# Reading mutations in a nanobody against a DNA methyltransferase repair protein

The target is methylated-DNA--protein-cysteine methyltransferase from Campylobacteraceae.

Target sequence: MQKSYMKTPVGNLEIMADEIGIREINFTNNFINLDTKNTHIKKCIKELNEYFSGNLREFSVNLHIVATQFQRSVYEALLCIKYGKTATYGDIAKMINLPKSYRAVGNANSKNKIPIIIPCHRIVSQNSIGGYSGGIEIKKFLLDLESKFN

Starting nanobody, numbered sequentially along the chain: QVQLQESGGGLVQAGGSLRLSCAASGRISIRYAMGWFRQAPGKEREFVAAIAMIFGSTYDADSVKGRFAISRDNAKNTVYLQMNSLKPEDTAVYYCAAARNALKVRIPEEYDYWGQGTQVTVSS

Predicted starting complex, target first:
């Protein structure tokens, strides 16, 4: 397991990867200037820089996620929400053909280990922006960024 | 815009093996699926195998189970179909395809990008 840090407009990100792909992205107050030889981390940092500059719509960096079958279906559906668009928990539940599973969708969304790239920030409540694991201010920033460049 | 180019087809004896390659030009999003379909003369295009890009999950048609394997090269925009224990009924044009999501990988109508196809001929 290798890791590196990057500075972004939403604070520092810790990026963790193995030889297969990105394992985790964490919001953190820490920063250590680490040289990395991991090509997945290098590509991840490049794509995140492009994303925060408004120049990226689709991520292509390899991921290595350990997830249940239900979690996998939720994350696949999240990726179908286009840049600059949002969906409700109910919308995702419908997309995975389990229309009454919206609470479980919310739980799977909150356990997303790779935020931004798997766009859990694009799920909102019917009447509000809703919560976010990294905090509502980061969620607002990401949604505003995507709206501005959409 | 994704462009797909198949290679590796040809003539092979029954019981033999071939490895097909599909090179993609352009960015392949993690939300995509890549797949192989085949079409014999006078028949409908049928699903062979697919791989979902986000998790690397693979899917096979029952007719090729245990004989064919789809894989990808993480460093390249390339997907492979390893075909073993080939039979005359595997003779077809094989198409590489890409779908913009991995929700229904077995359904050809869900694939937005198609290659030109490569001929595989299995002689008895």
């Amino acid at each position: 397991m290798q890791k590196s840090y990057m500075k972004t407009p939403v604070g520092n990100l810790e990026i963790m990867a193995d030889e297969i792909g990105i394992r985790e992205i964490n919001f953190t107050n820490n920063f250590i200037n680490l040289d990395t030889k991991n090509t997945h981390i290098k590509k991840c940092i490049k794509e995140l820089n492009e994303y925060f500059s408004g120049n990226l719509r689709e991520f292509s960096v390899n991921l290595h996620i350990v997830a249940t079958q239900f979690q996998r279906s939720v994350y696949e559906a999240l990726l179908c929400i286009k840049y600059g668009k949002t969906a409700t928990y109910g919308d995702i539940a419908k997309m995975i053909n389990l229309p009454k599973s919206y609470r479980a969708v919310g739980n799977a969304n909150s356990k997303n280990k790779i935020p931004i790239i798997i766009p859990c920030h694009r799920i909102v409540s019917q009447n509000s922006i809703g919560g976010y694991s990294g905090g509502i201010e980061i969620k607002k920033f990401l949604l505003d960024l995507e709206s501005k460049f959409n | 815009q994704v462009q797909l180019q198949e290679s590796g087809g040809g003539l092979v004896q029954a019981g033999g093996s071939l490895r097909l390659s599909c090179a993609a030009s352009g960015r392949i999003s993690i939300r995509y699926a890549m797949g192989w379909f085949r079409q014999a003369p006078g028949k409908e295009r049928e699903f062979v195998a697919a791989i979902a890009m986000i998790f690397g999950s693979t899917y096979d048609a029952d007719s090729v189970k245990g004989r064919f394997a789809i894989s990808r090269d993480n460093a390249k925009n390339t997907v492979y179909l390893q075909m073993n224990s080939l039979k005359p009924e595997d003779t077809a044009v094989y198409y590489c395809a890409a779908a913009r999501n991995a929700l229904k990988v077995r359904i050809p109508e869900e694939y937005d990008y198609w290659g030109q196809g490569t001929q595989v001929t299995v002689s008895s």

All structures and binding effects here are computed estimates that experiments would need to confirm.

## 1. I28V and I30Y

In the binder's CDR1, I28 grazes target S60, while I30 forms a backbone hydrogen bond with target F59 and rests against F59, S60, L63 and L79. Is binding preserved, improved or reduced following I28V and I30Y?

Result: Greatly reduced in the prediction. No reliable binding pose emerges. Tyrosine may be too bulky at position 30, but the variant does not separate the two mutations.

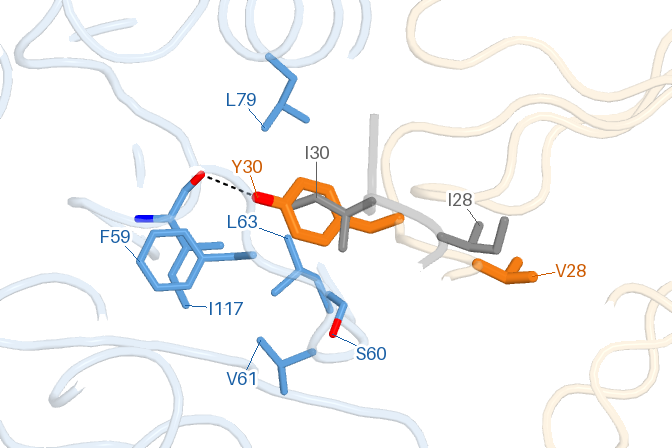
I30Y and I28V with target F59, S60, L63 and L79, showing old side chains in gray, new ones in orange and target residues in blue. The close-ups each come from a single predicted structure, whose polar contacts are dashed; the text counts only contacts that most of the models share.

## 2. S29H

Binder S29 touches target E58 and hydrogen-bonds to it. How would you characterise the effect of S29H?

Result: Strongly unfavourable: predicted binding suffers. The nanobody cannot be placed with confidence, perhaps because a ring does not fit here.

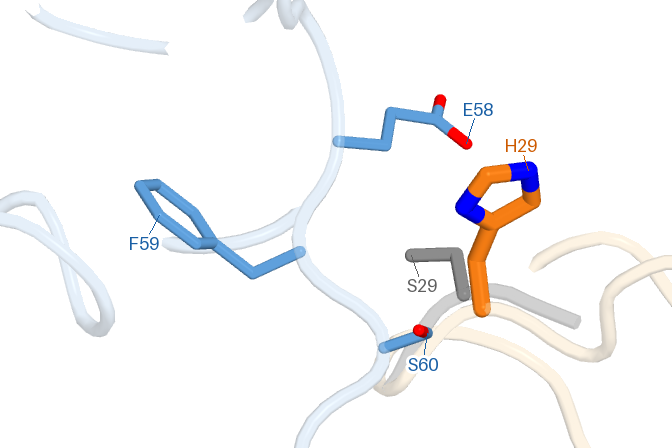
S29H with target E58, F59 and S60.

## 3. R27T and F55T

Binder R27, in CDR1, forms salt bridges with target E47 and E50 and hydrogen-bonds to S60. F55, in CDR2, lies against target I65, R72, Y75 and E76. Does the nanobody bind better with R27T and F55T?

Result: No, it is predicted to bind far worse, and its pose is uncertain. Threonine offers neither arginine's charge nor phenylalanine's broad surface, and either loss could be responsible.

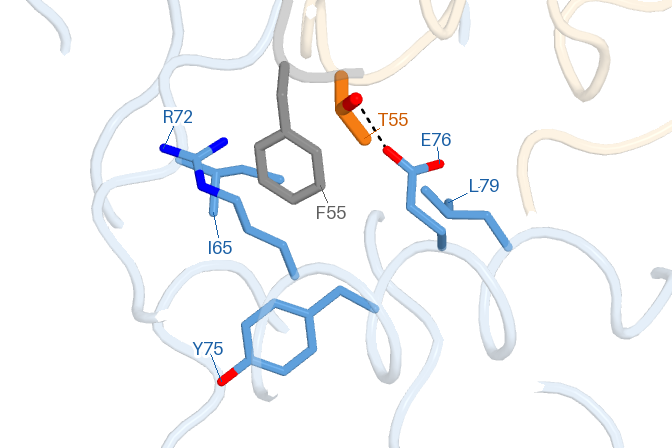
F55T with target I65, R72, Y75 and E76.

## 4. R27G and I30R

Binder R27 pairs with target E47 and E50, and binder I30 meets the hydrophobic target residues F59, L63 and L79. Do R27G and I30R reduce affinity?

Result: Yes, predicted affinity falls sharply. No convincing complex forms. Plausible causes are the missing salt bridges, a charge placed in a hydrophobic patch, or both.

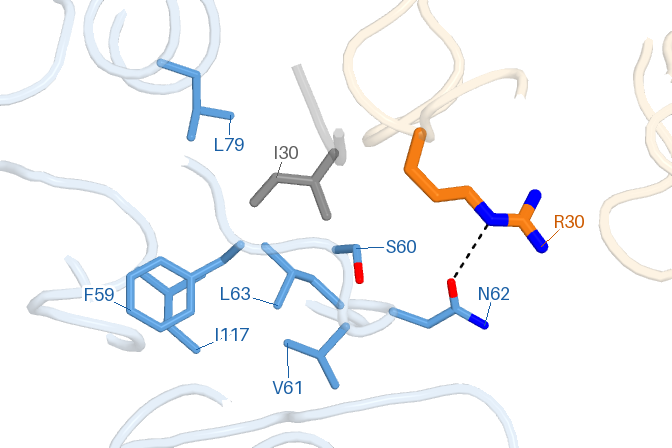
I30R with target F59, L63, L79 and I117.

## 5. I28F

Binder I28 only brushes target S60. Is there any binding benefit from I28F?

Result: None. It is a major predicted liability. F28 still hardly reaches S60, but binder R27 loses both salt bridges and its hydrogen bond to target S60. The larger side chain may distort the loop that positions R27.

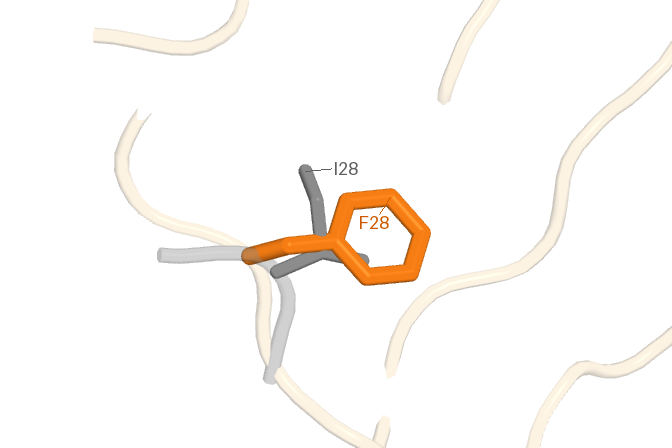
I28F, with no target residue close enough to draw.

## 6. R31N and N101G

Binder R31, in CDR1, forms a salt bridge with target E58 and contacts L79. N101, in CDR3, sits against target C80. Is binding preserved, improved or reduced following R31N and N101G?

Result: Improved in the prediction, so both mutations enter the parent sequence. N31 keeps only the L79 contact, G101 scarcely reaches C80, and binder R27 loses its bridge to target E50. However, binder I54 gains target L63, and binder L103 gains target E76 and A77. Smaller side chains may let the loops settle closer, though neither mutation can be credited alone.

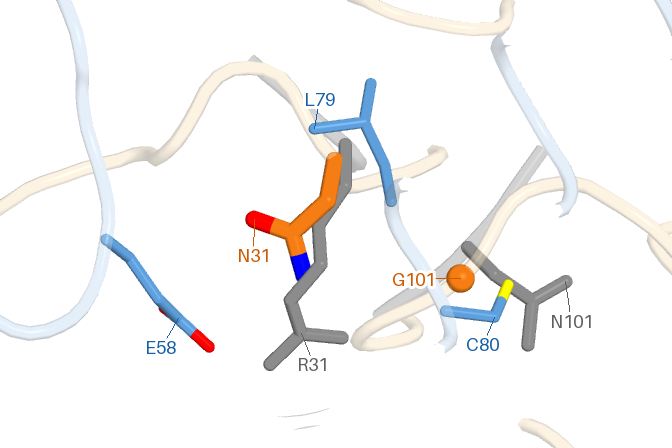
R31N and N101G with target E58, L79 and C80.

## 7. I28V and N31Y

Binder I28 skims target S60, and binder N31 contacts target L79. How would you characterise the effect of I28V with N31Y?

Result: Neutral: predicted binding is essentially unaltered, and the parent sequence stays. Y31 reaches target F59, S60, V61, L63, L79 and I117 and hydrogen-bonds to the V61 backbone. Binder R100 gains target E58 and F59, but binder S29 loses E58 and binder R27 stops packing against target S60. The gains and losses may cancel.

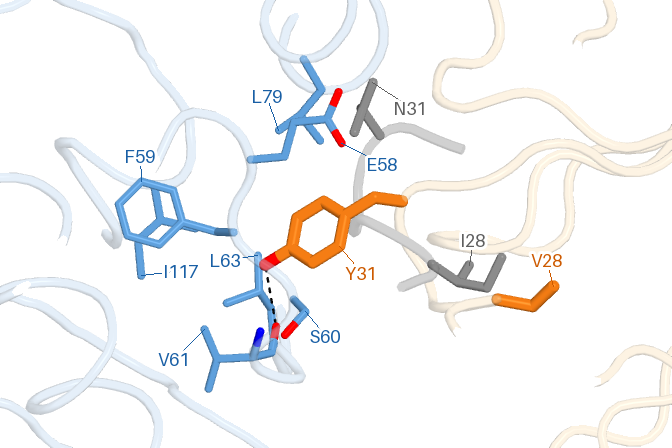
N31Y and I28V with target F59, V61, L63, L79 and I117.

## 8. Y59F and R100D

Binder Y59, in CDR2, grazes target E76, while R100, in CDR3, has no consistent target partner. Does the nanobody bind better with Y59F and R100D?

Result: No, modelled binding is worse. Binder F59 makes no lasting contact, and binder K76 loses target N62. D100 forms a salt bridge with target K82 but lies near target E58, where repulsion between negative charges may outweigh that gain.

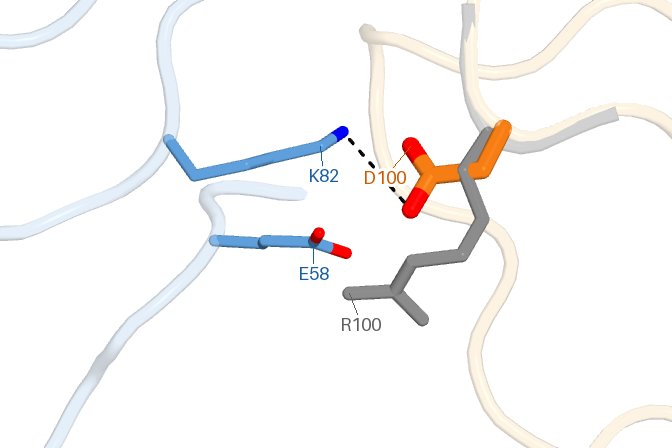
R100D with target E58 and K82.

## 9. I28V

Binder I28, in marginal contact with target S60, now changes alone. Does I28V reduce affinity?

Result: No, predicted affinity stays about the same, and the parent sequence keeps I28. V28 still brushes S60, though binder K76 loses target N62. Valine, also branched and hydrophobic, probably supports the loop similarly. This points to I30Y as the main problem in variant 1.

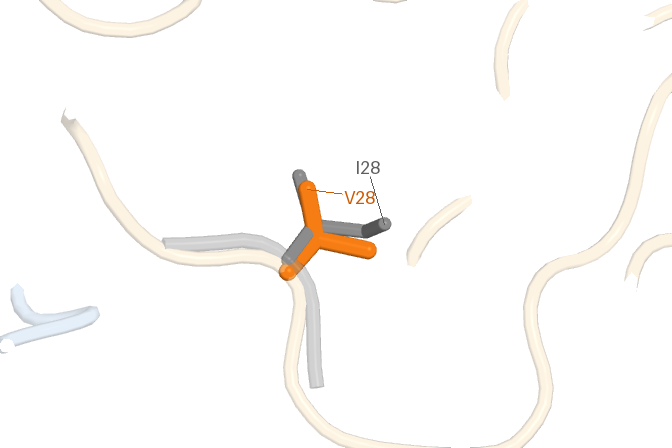
I28V, with no target residue within drawing range.

## 10. I30Y and F55Y

Binder I30 nestles among target F59, S60, L63 and L79, and binder F55 among target I65, R72, Y75 and E76. Is there any binding benefit from I30Y with F55Y?

Result: None. The pair is a severe predicted liability, leaving no trustworthy pose. I30Y is again the likely culprit, so the effect of F55Y alone remains unknown.

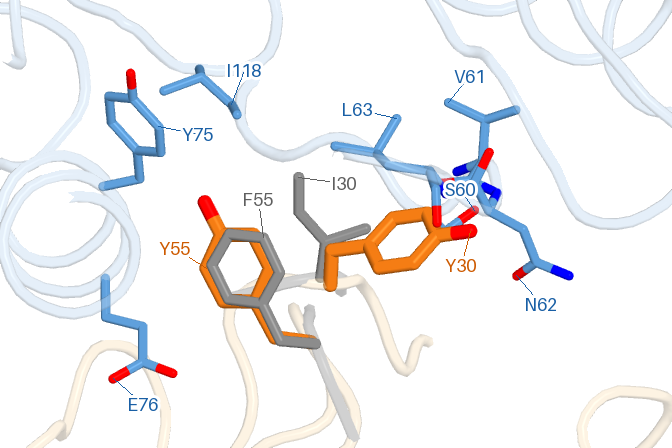
I30Y and F55Y laid onto the parent's pose, with target S60, L63, Y75 and E76.

## 11. F55G

The ring of binder F55 covers target I65 and the helix residues R72, Y75 and E76. Is binding preserved, improved or reduced following F55G?

Result: Heavily reduced, as computed. G55 retains only a faint contact with R72, and the pose shifts. Binder S29 leaves target E58 for S60 and N62, while binder R27 trades its hydrogen bond to target S60 for a bridge to E50. The ring appears to anchor the nanobody.

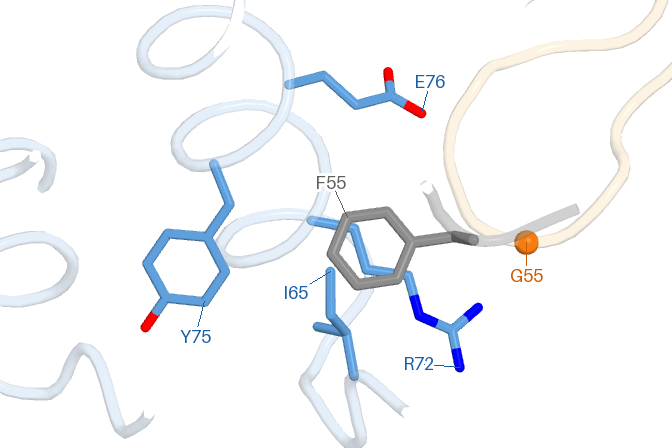
F55G with target I65, R72, Y75 and E76.

## 12. S29A

Binder S29 lies against target E58 and hydrogen-bonds to it. How would you characterise the effect of S29A?

Result: Favourable: predicted binding improves, and A29 joins the parent sequence. Alanine keeps the contact without the hydrogen bond, and binder N31 and Y32 now both hydrogen-bond to E58, although binder I54 loses target L63. Together with S29H, this suggests that small size matters more here than a hydroxyl.

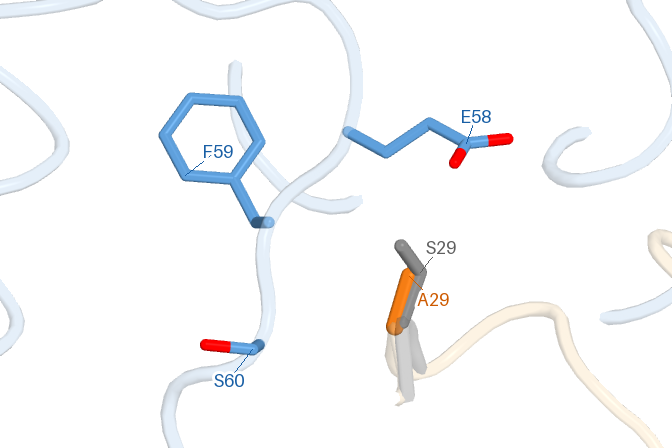
S29A with target E58, F59 and S60.

## 13. A52K and A102S

Binder A52, in CDR2, just reaches target E76, and A102, in CDR3, just reaches target C80. Does the nanobody bind better with A52K and A102S?

Result: Yes, it is predicted to bind better, and the parent sequence takes both. K52 lies along E76 and forms a salt bridge with it, while binder I54 loses its E76 contact. S102 remains marginal. The new charge pair is a likely explanation, though K52 is not tested alone.

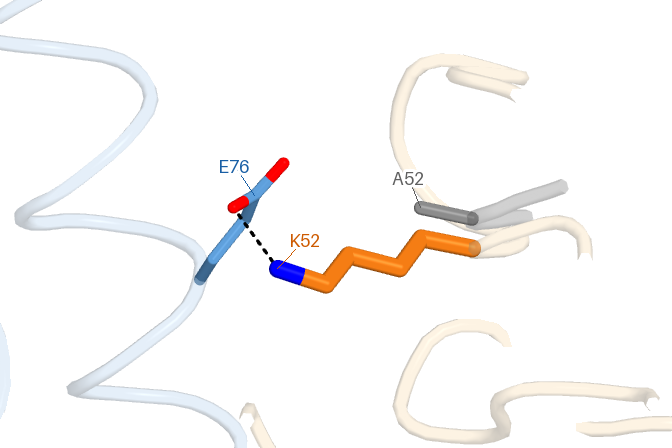
A52K with target E76.

## 14. I28T

Binder I28 still makes only glancing contact with target S60. Does I28T reduce affinity?

Result: Yes, expected affinity drops steeply. T28 touches S60 just as lightly. Binder R100 gains contact with target E58, but binder N31 and Y32 lose their hydrogen bonds to it, and binder R27 loses the bridge to target E50 that the parent had regained. Threonine resembles valine in shape, so its polarity may be what unsettles CDR1.

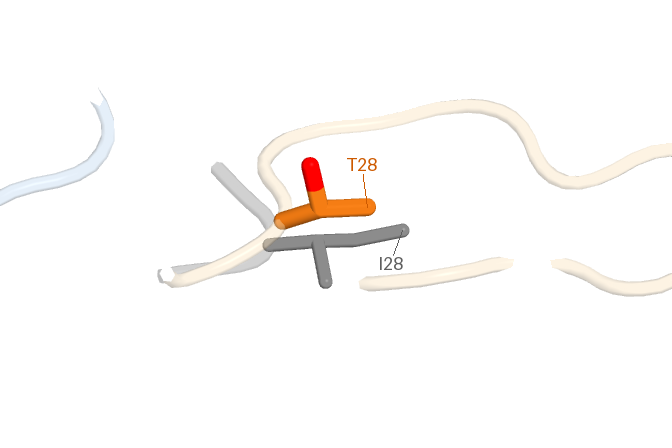
I28T, with no target residue near enough to show.

## 15. G101H

Binder G101 lightly touches target L79, C80 and K82. Is there any binding benefit from G101H?

Result: None. It is a predicted liability. H101 presses against C80 and K82, and binder R27 and N74 gain contacts with target S60 and N62, respectively. Yet binder L103 loses target E76 and A77, suggesting that the added bulk displaces more useful packing.

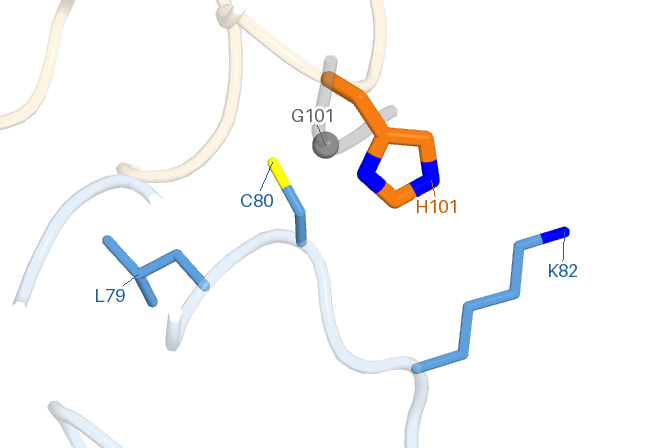
G101H with target L79, C80 and K82.

## 16. A29S and N31R

Binder A29 contacts target E58, while binder N31 hydrogen-bonds to E58 and touches target L79. Is binding preserved, improved or reduced following A29S and N31R, which restore the starting residues?

Result: Markedly reduced in the prediction. S29 hydrogen-bonds to E58, and R31 forms a salt bridge with E58 and a hydrogen bond to the L79 backbone. However, binder Y32 loses E58, and binder R27 loses its bridge to target E50. The pair may disrupt a better arrangement of the whole loop.

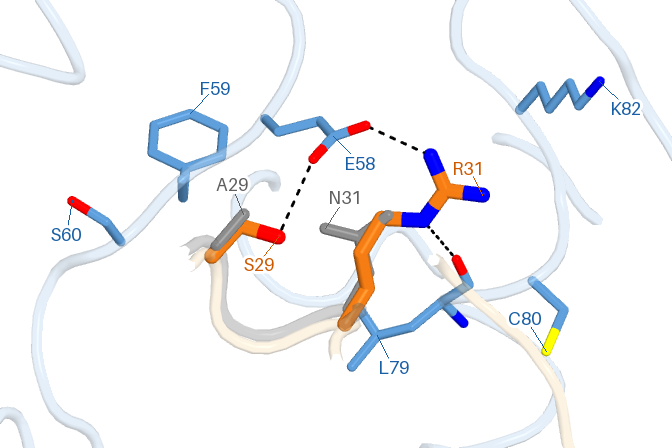
N31R and A29S with target E58, F59, S60 and L79.

## What this target wants from a binder

The best design is variant 13, carrying S29A, R31N, A52K, N101G and A102S. It is predicted to bind far better than the start, with a confidently modelled interface.

Final sequence: QVQLQESGGGLVQAGGSLRLSCAASGRIAINYAMGWFRQAPGKEREFVAAIKMIFGSTYDADSVKGRFAISRDNAKNTVYLQMNSLKPEDTAVYYCAAARGSLKVRIPEEYDYWGQGTQVTVSS

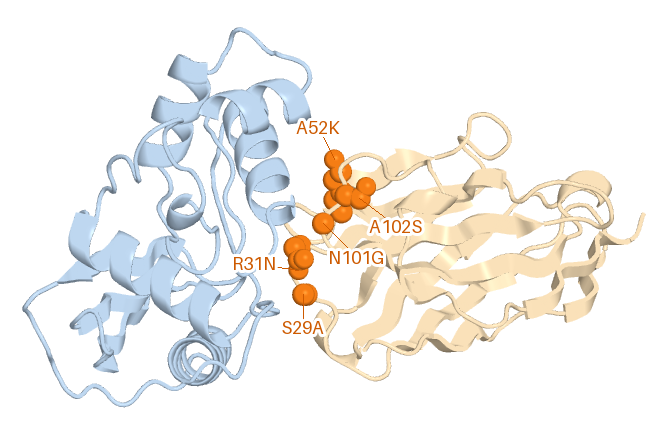
The final complex, with the target in pale blue, the binder in pale orange and side chains that differ from the start as orange spheres.

The predictions favour a hydrophobic centre. Binder I30 fits against target F59, L63 and L79, binder I54 against target L79 and I118, and aromatic F55 against target I65, R72, Y75 and E76. Binder L103 adds packing with target E76, A77, C80 and M95, apparently helped by glycine at binder position 101.

Around this centre, they favour positive binder charges facing target glutamates: R27 with E47 and E50, K52 with E76, and R100 with E58. Target E58 also accepts hydrogen bonds from binder N31 and Y32 when position 29 is alanine. Binder position 28 prefers isoleucine or valine despite hardly touching the target.

The predictions argue against bulk at binder positions 29 and 101, an aromatic or polar residue at 28, and removing the ring at 55. Combined mutations also caution against tyrosine or arginine at 30, arginine at 31, aspartate at 100 and losing R27. Judge each new contact alongside what its neighbours give up.